The target is 2-oxo-4-hydroxy-4-carboxy-5-ureidoimidazoline decarboxylase from Streptomycetaceae, an enzyme of uric acid breakdown. The site is a helical surface rich in alanine and leucine, with a few charged residues and neighbouring loops.

Target sequence: MSDPPSVPRGLIPPPSPRVPRSSPLSSDTPSPGLSQLNVLPSVAAENAFRACCGSHRWARRMAAHRPYPTLEALLAAADEAAYDLTSGDLAEALAGEATTPLPDRGSLTVHTALRAAHAAYEAKFGHAFVLALDEGEDGEAGDPGRALDQTLASLRQRLGHDEDEEAVTTAEQLRRTARLRLIRLARSPDRAGSITPGLPRGTEPTSRRYDGRGRWTVPGRA

Starting minibinder: SRYIVIPGLKGKSKRQKVVEVAIALKEYGDYGNYTVEEDKDGNVDVELFNDPDDPKYIRLENTPAQ

The two are predicted to dock like this:
């Protein structure tokens, strides 16, 4: 009698034996998470959308315009709703954002300097540094070296902005970040069916969380 | 330890200089830490070191200078 080896789950057989895969994988079904988003009760749908962008007005508009027949339609609606965000909506969305995580690449020295650069950004602009990391056409988590380069180039450019320039840039990065989150939500039926918390990191206001706590150590300061 | 001098930063804010340090450090491999000083001409001097017991080792509480 062969027992399956009870160990390596990473090689795991797909079938949950008990539940037929009532499958979101039917080829006739559009993306399984999108199908779920379309049928959620209004409050649950708003909550799922707020996990993508913390503006209540954006999330309400997204929920109200269901159903979305395709991912492309979903993303187009997300862009239209984002373009209508007021400065108050932007501030609300930013209050729920955490600084984009550091790329998983580079030496300890580079990561220390990156944390300092993120803190410099937050000290200047008073909100989290939001960057939608471009994964290219692969759709997969990109090359960590490219993510590092994109992060540094973005920080260099954006620290040179005044407030009005940076508000425009931040709104664009929020829009792109919401798109990425929507794509993940549409692809994953379990996540679309679960109520996602409304805020990515709804703890303290952002300005003291990232890297955070950190202060820049001034030379000669003991 | 190794020294880098980053020229051309006169007129940039301290926050901008922090980012230029991060960019320069990306090119210099695996060091454990660094210190940053600005000279009187506005150049940024970065000392790199790999010894965590070195008294110049920077703590991880980096906050950009205002």
């Amino acid at each position: 009698m062969s027992d399956p080896p009870s160990v390596p789950r990473g090689l795991i057989p797909p079938p949950s034996p008990r539940v037929p895969r009532s499958s979101p994988l039917s080829s006739d079904t559009p993306s399984p998470g999108l199908s779920q988003l379309n049928v959620l009760p209004s409050v649950a749908a708003e909550n799922a959308f707020r996990a993508c962008c913390g503006s209540h007005r954006w999330a309400r508009r997204m929920a109200a315009h269901r159903p979305y027949p395709t991912l492309e339609a979903l993303l187009a609606a997300a862009d239209e709703a984002a373009y209508d965000l007021t400065s108050g909506d932007l501030a609300e969305a930013l209050a729920g954002e955490a600084t984009t995580p550091l790329p998983d690449r580079g030496s300890l020295t580079v990561h220390t300097a990156l944390r300092a650069a993120h803190a410099a950004y937050e000290a200047k602009f008073g909100h989290a540094f939001v960057l939608a990391l471009d994964e290219g056409e692969d759709g997969e988590a990109g090359d960590p070296g490219r993510a590092l380069d994109q992060t540094l180039a973005s920080l260099r450019q954006r620290l040179g902005h005044d407030e009005d320039e940076e508000a425009v840039t931040t709104a664009e990065q929020l829009r792109r970040t919401a798109r990425l989150r929507l794509i993940r939500l549409a692809r994953s039926p379990d996540r679309a069916g679960s109520i996602t918390p409304g805020l990515p990191r709804g703890t303290e206001p952002t300005s003291r969380r990232y890297d955070g706590r950190g202060r820049w150590t001034v030379p000669g300061r003991a | 330890s190794r020294y880098i001098v980053i020229p051309g930063l006169k007129g940039k804010s301290k926050r901008q200089k922090v980012v230029e340090v991060a960019i320069a450090l990306k090119e210099y491999g695996d060091y454990g830490n660094y210190t940053v000083e600005e000279d009187k001409d506005g150049n940024v001097d970065v000392e790199l070191f790999n010894d965590p017991d070195d008294p110049k080792y920077i703590r991880l509480e980096n906050t950009p200078a205002q």

All structures and binding effects here are computed, so experiments might tell a different story. Each step alters the template, the best design so far. The binder has 66 residues, and every residue numbered above 100 belongs to the target.

## Step 1: position 20

What comes of changing glutamate 20 to methionine, in the binder's helix, where it forms a salt bridge with the target's Arg156?

The substitution is predicted to impair binding and is dropped. The variant cannot be placed reliably, plausibly because methionine offers no charge to pair with arginine.

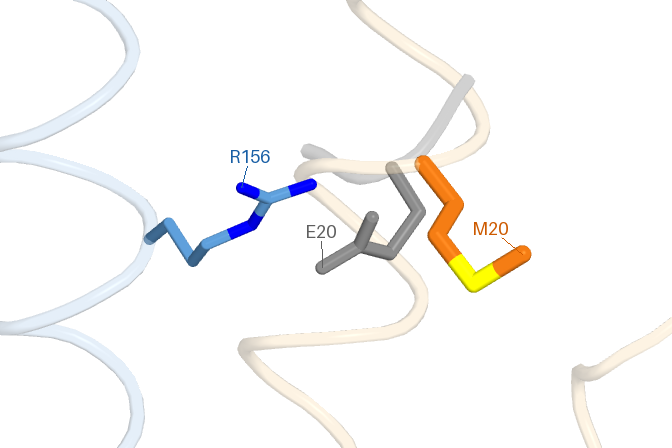
Glutamate 20 to methionine near Arg156, overlaid on the template's pose, with the old side chain gray, the new orange and target residues blue. These views use one predicted model apiece and draw its polar contacts as dashes; some don't hold up in repeat predictions, and the text doesn't count them.

## Step 2: positions 25 and 36

Leu25 in the helix rests on Thr109, while Val36 in the second strand has no steady partner. What about leucine 25 to valine with valine 36 to alanine?

This variant is predicted to bind far more tightly and becomes the template. The binder shifts, setting Val25 against Thr109, Val110 and Ala113, and Ala36 against Trp216. Smaller side chains may allow a closer fit, though neither substitution can be credited alone.

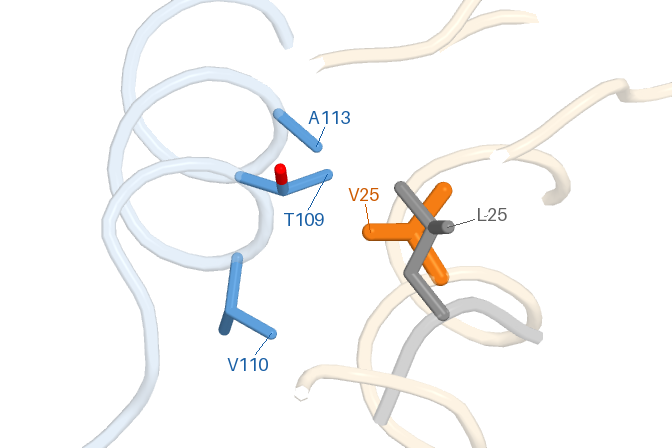
Leucine 25 to valine, with Thr109, Val110 and Ala113.

## Step 3: position 32

The backbone of Gly32, in the second strand, hydrogen-bonds to Thr109. How does glycine 32 to methionine fare?

It is predicted to improve binding and is kept. The pose adjusts, adding a hydrogen bond between the backbones of Met32 and Thr109. Replacing flexible glycine may steady the strand.

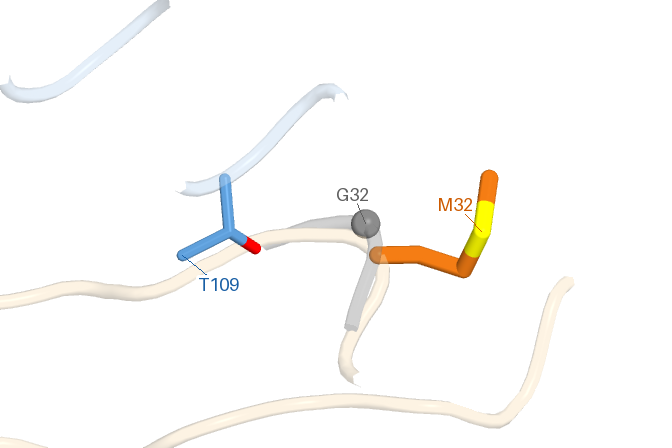
Glycine 32 to methionine, beside Thr109.

## Step 4: positions 20 and 36

Glu20 pairs with Arg156, and Ala36 now lacks a lasting contact. What follows from glutamate 20 to aspartate with alanine 36 to serine?

Predicted binding weakens, so the template stays. In a shifted pose, Asp20 keeps the salt bridge, Ser36 finds no partner and Arg15 reaches Leu159. The contacts leave the loss unexplained.

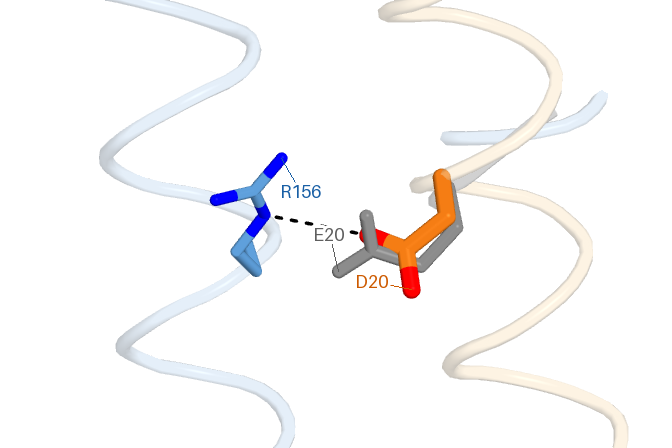
Glutamate 20 to aspartate, beside Arg156.

## Step 5: positions 16 and 33

Gln16 in the helix grazes Leu159 and Gly160, and the strand backbone at Asn33 hydrogen-bonds to Thr109. What of glutamine 16 to tryptophan with asparagine 33 to tryptophan?

The pair is predicted to impair binding severely and is discarded. No dependable pose emerges, perhaps because two bulky rings are hard to accommodate.

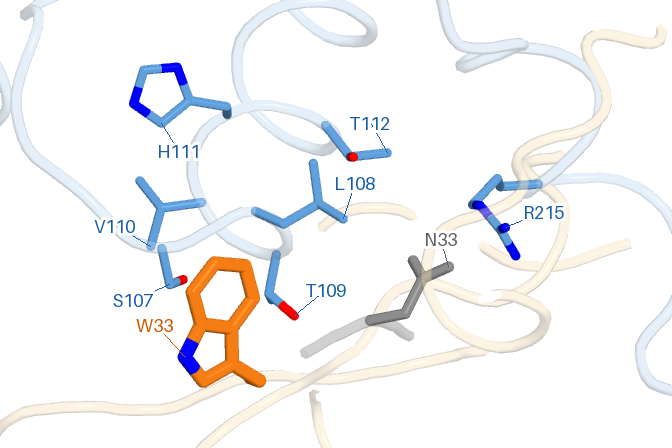
Asparagine 33 to tryptophan, overlaid on the template's pose, near Ser107 through Thr112 and Arg215.

## Step 6: position 15

Arg15 in the helix lies against Ala120, Ala123 and Lys124. What does arginine 15 to alanine do?

The variant is predicted to bind more weakly and is set aside. Ala15 touches Leu159 instead, and as the binder moves, Val18 gains Ala117 while Met32 loses its bond to the Thr109 backbone. Alanine may be too short to cover this patch.

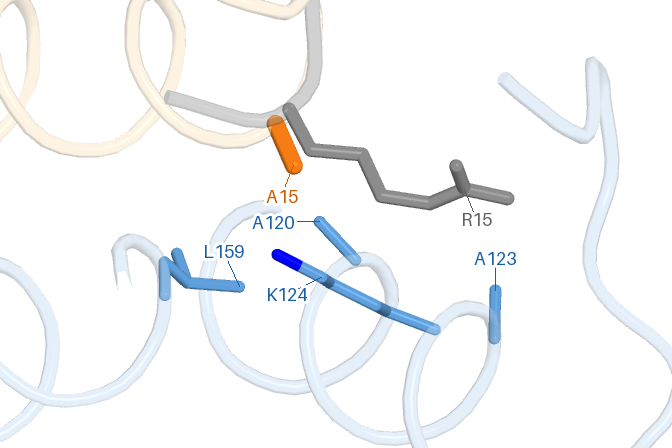
Arginine 15 to alanine, with Ala120, Ala123, Lys124 and Leu159.

## Step 7: positions 15, 26 and 66

Arg15 covers that same patch, helical Lys26 meets Leu148 and Leu152 and pairs with Asp149, and terminal Gln66 has no steady contact. How do arginine 15 to glutamine, lysine 26 to arginine and glutamine 66 to phenylalanine fare?

Together they are predicted to improve binding, and all carry forward. The binder resettles with Gln15 on Ala120 and Leu159, Arg26 retaining Asp149 and Leu152, and Phe66 unengaged. Removing a positive charge near Lys124 may contribute, but cannot be the whole story, since alanine removes it too.

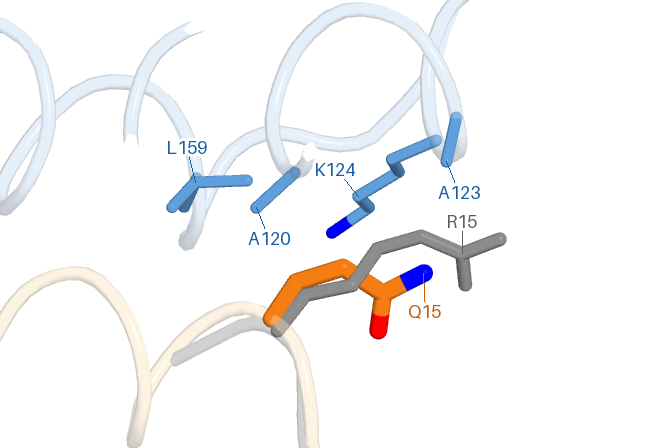
Arginine 15 to glutamine, with Ala120, Ala123, Lys124 and Leu159.

## Step 8: positions 18, 19 and 20

Along the helix, Val18 touches Ala116 and Ala120, Val19 sits among Ala117, Leu155, Arg156 and Leu159, and Glu20 pairs with Arg156. What about valine 18 to isoleucine, valine 19 to isoleucine and glutamate 20 to aspartate?

Much weaker binding is predicted, and none is kept. Ile18 holds the same partners, Ile19 trades both leucines for Ala120, and Asp20 only brushes Arg156. Extra bulk and a shorter acid may together spoil a snug fit.

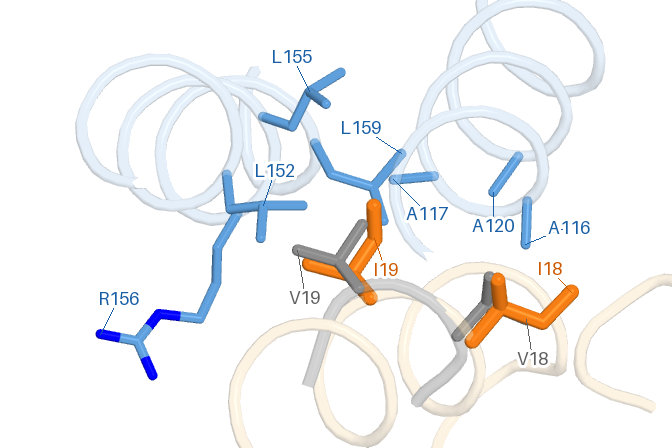
Valines 18 and 19 to isoleucine, with Ala116, Ala117, Ala120, Leu155, Arg156 and Leu159.

## Step 9: positions 20 and 48

Glu20 bridges to Arg156, while Leu48 in the third strand skims Thr109. What happens with glutamate 20 to phenylalanine and leucine 48 to lysine?

They are predicted to impair binding greatly and are dropped. The binder's placement becomes uncertain. Losing the acid probably matters, and lysine may also disturb the binder's own packing.

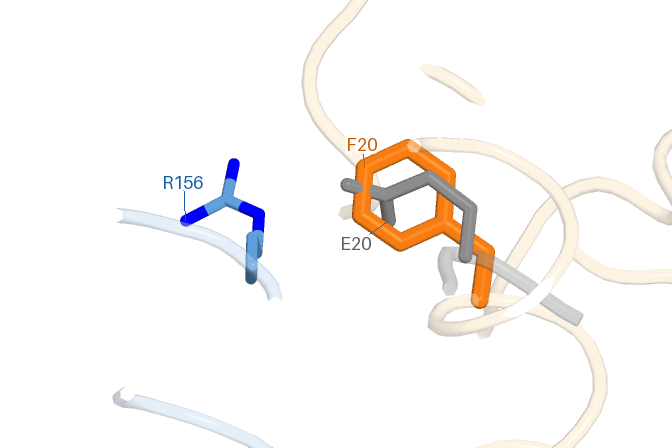
Glutamate 20 to phenylalanine, near Arg156.

## Step 10: positions 26 and 32

Arg26 pairs with Asp149 and leans on Leu152, and Met32 bonds to the Thr109 backbone. What of arginine 26 to tyrosine with methionine 32 to glutamate?

This design is predicted to bind far more weakly, so the template stands. In an altered pose, Tyr26 hydrogen-bonds to Gly145 and Asp149 and touches Val110, Leu148 and Leu152. Glu32 still bonds to Thr109, though no longer backbone to backbone. The added contacts may not repay the lost salt bridge or the cost of a new charge at 32.

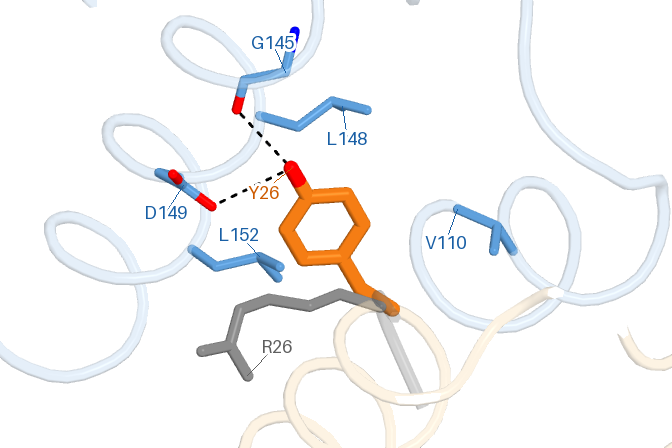
Arginine 26 to tyrosine, with Val110, Gly145, Leu148, Asp149 and Leu152.

## Step 11: positions 20 and 57

Glu20 pairs with Arg156, and Tyr57 in the fourth strand rests on Leu108. How do glutamate 20 to glutamine and tyrosine 57 to phenylalanine fare?

Predicted binding is sharply impaired, and both are left behind. No trustworthy pose results. Glutamine keeps glutamate's shape, suggesting that charge matters, although the missing tyrosine hydroxyl could share the blame.

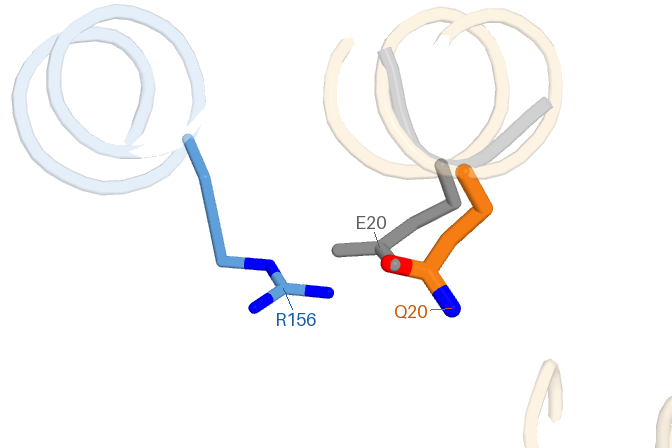
Glutamate 20 to glutamine near Arg156, overlaid on the template's pose.

## Step 12: position 48

Leu48 only just reaches Thr109. What does leucine 48 to tyrosine do?

It is predicted to impair binding heavily and is not retained. Tyr48 has no steady target contact. Val25 and Arg26 gain contacts, but Met32 loses its bond to the Thr109 backbone and Tyr34 leaves Thr112. The effect looks indirect, perhaps through the packing of the binder's strands.

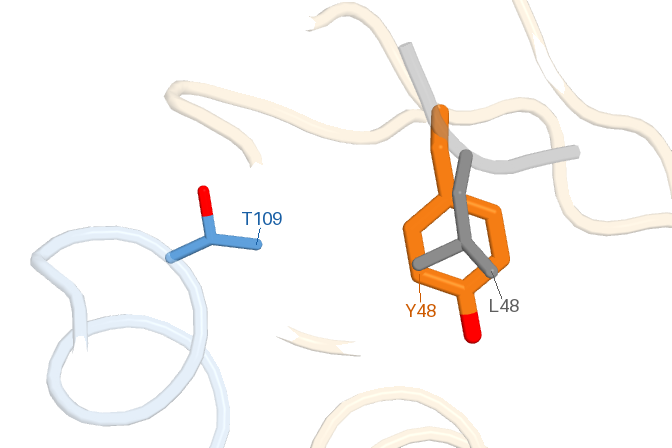
Leucine 48 to tyrosine, near Thr109.

## Step 13: positions 16 and 18

Gln16 lightly touches Leu159 and Gly160, and Val18 lies on Ala116 and Ala120. What about glutamine 16 to phenylalanine with valine 18 to tyrosine?

The variant is predicted to bind much more weakly and is discarded. Phe16 meets Arg156 and Tyr18 adds a hydrogen bond to Trp216, but Gln15 loses Leu159 and Met32 its bond to the Thr109 backbone. Despite gains at Val21 and Val25, the rings may push the helix into a poorer position.

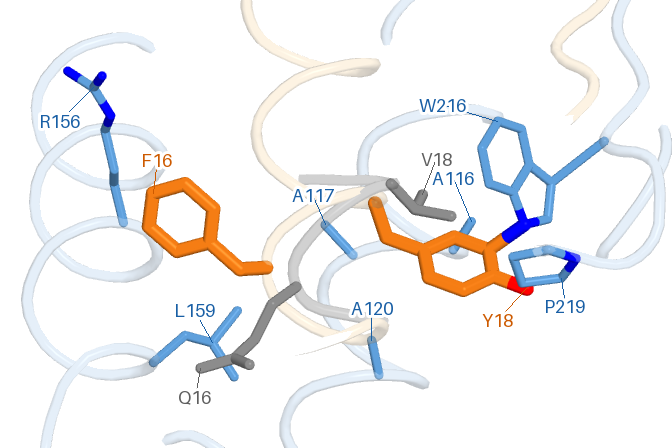
Glutamine 16 to phenylalanine and valine 18 to tyrosine near Ala116, Ala120, Arg156 and Trp216, with the template overlaid on the new pose.

## Step 14: position 15

Gln15 contacts Ala120 and Leu159. What follows from glutamine 15 to alanine?

Weaker binding is predicted, so glutamine stays. Ala15 keeps both partners, while Val18 gains Ala117 and Arg26 gains Leu148. These contacts do not explain the decline, though alanine may bury less surface.

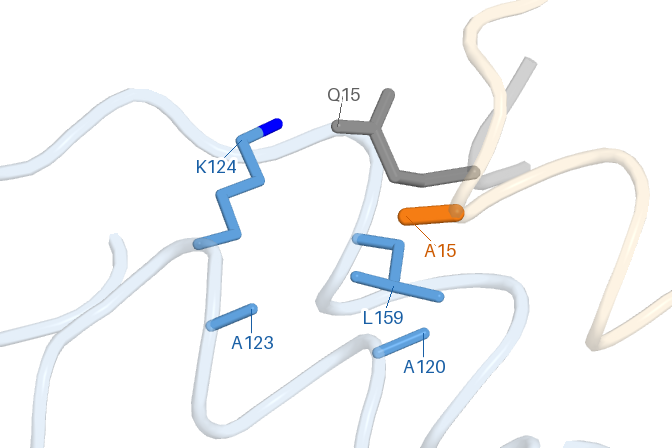
Glutamine 15 to alanine, with Ala120, Ala123, Lys124 and Leu159.

## Step 15: positions 33 and 60

Asn33 bonds through its backbone to Thr109, and Leu60 in the fourth strand has no regular partner. What of asparagine 33 to aspartate with leucine 60 to phenylalanine?

The pair is predicted to improve binding and enters the template. Asp33 keeps its bond, touches Tyr210 and forms a salt bridge with Arg215, while Phe60 stays unengaged. A shift brings Val18 and Val21 onto Trp216 and Val25 onto Val110, though Met32 loses its bond to the Thr109 backbone. The new charge pair is a plausible cause, but is not tested alone.

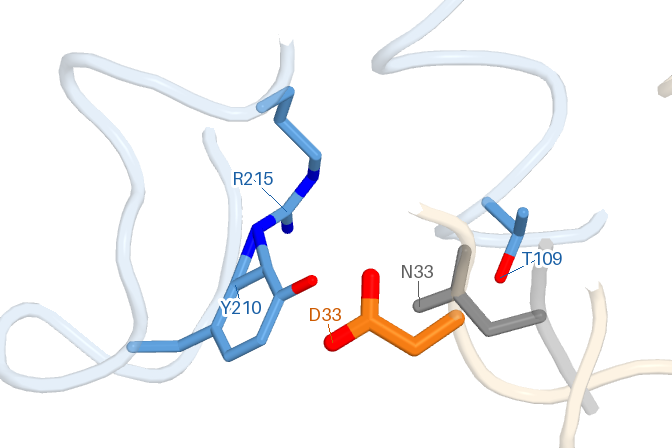
Asparagine 33 to aspartate near Thr109, Tyr210 and Arg215, with the template overlaid on the new pose.

## Step 16: position 15

Gln15 still rests on Ala120 and Leu159. How does glutamine 15 to glutamate fare?

It is predicted to impair binding and is dropped. Glu15 keeps both contacts, but the binder moves: Gly29 bonds to Ser107, Val25 leaves Val110 and Ala113, and Arg59 nears the like-charged Arg215. An acid may suit this nonpolar patch poorly.

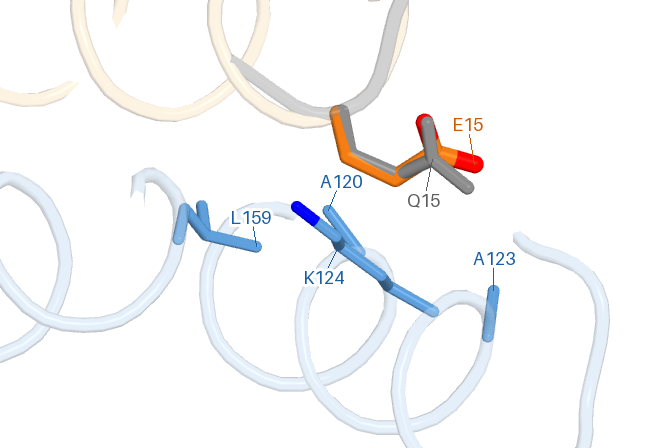
Glutamine 15 to glutamate, with Ala120, Ala123, Lys124 and Leu159.

## Step 17: position 29

Gly29, in the loop after the helix, has no stable target contact. What does glycine 29 to tyrosine do?

The variant is predicted to bind far more weakly, leaving the template unchanged. Tyr29 grazes Ser107 and Val110, while a shift takes Val18 and Val21 off Trp216 and Val25 off Val110. The loop may need a backbone shape that glycine adopts more easily.

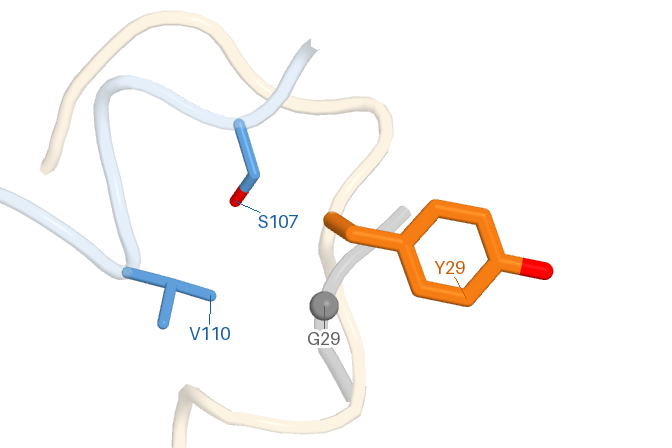
Glycine 29 to tyrosine, near Ser107 and Val110.

## Which design comes out best?

The design from step 15, which also carries the substitutions of steps 2, 3 and 7, is predicted to bind far more tightly than the start, with a confidently modelled interface.

Final sequence: SRYIVIPGLKGKSKQQKVVEVAIAVREYGDYMDYTAEEDKDGNVDVELFNDPDDPKYIRFENTPAF

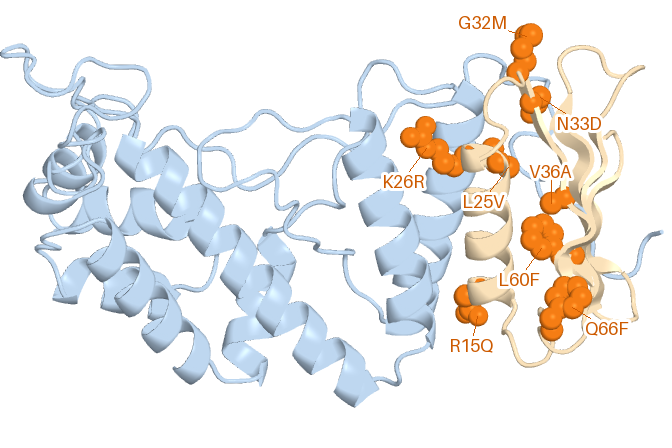
The final complex, with the target pale blue, the binder pale orange and side chains that differ from the start as orange spheres.

## What does this target want from a binder?

The predictions favor a helix with compact nonpolar side chains. Val18, Val19, Ala22, Ile23 and Val25 cover the target's helices, while Val18, Val21, Ala36 and Val44 gather around Trp216. Binder residues 31 to 33 hydrogen-bond to Thr109 through their backbones, with Tyr34 packed alongside, and Ala36 bonds to the backbones of Arg215 and Thr217.

Around this core, they favor matched charges: Glu20 for Arg156, Arg26 for Asp149 and Asp33 for Arg215. Glutamine is preferred to alanine or glutamate at 15, and methionine to glycine at 32.

They argue against replacing Glu20, Gly29 or Leu48 and, on the evidence of combined substitutions only, against aromatic rings at 16, 18, 26 and 33. Extra contacts alone do not ensure tighter predicted binding.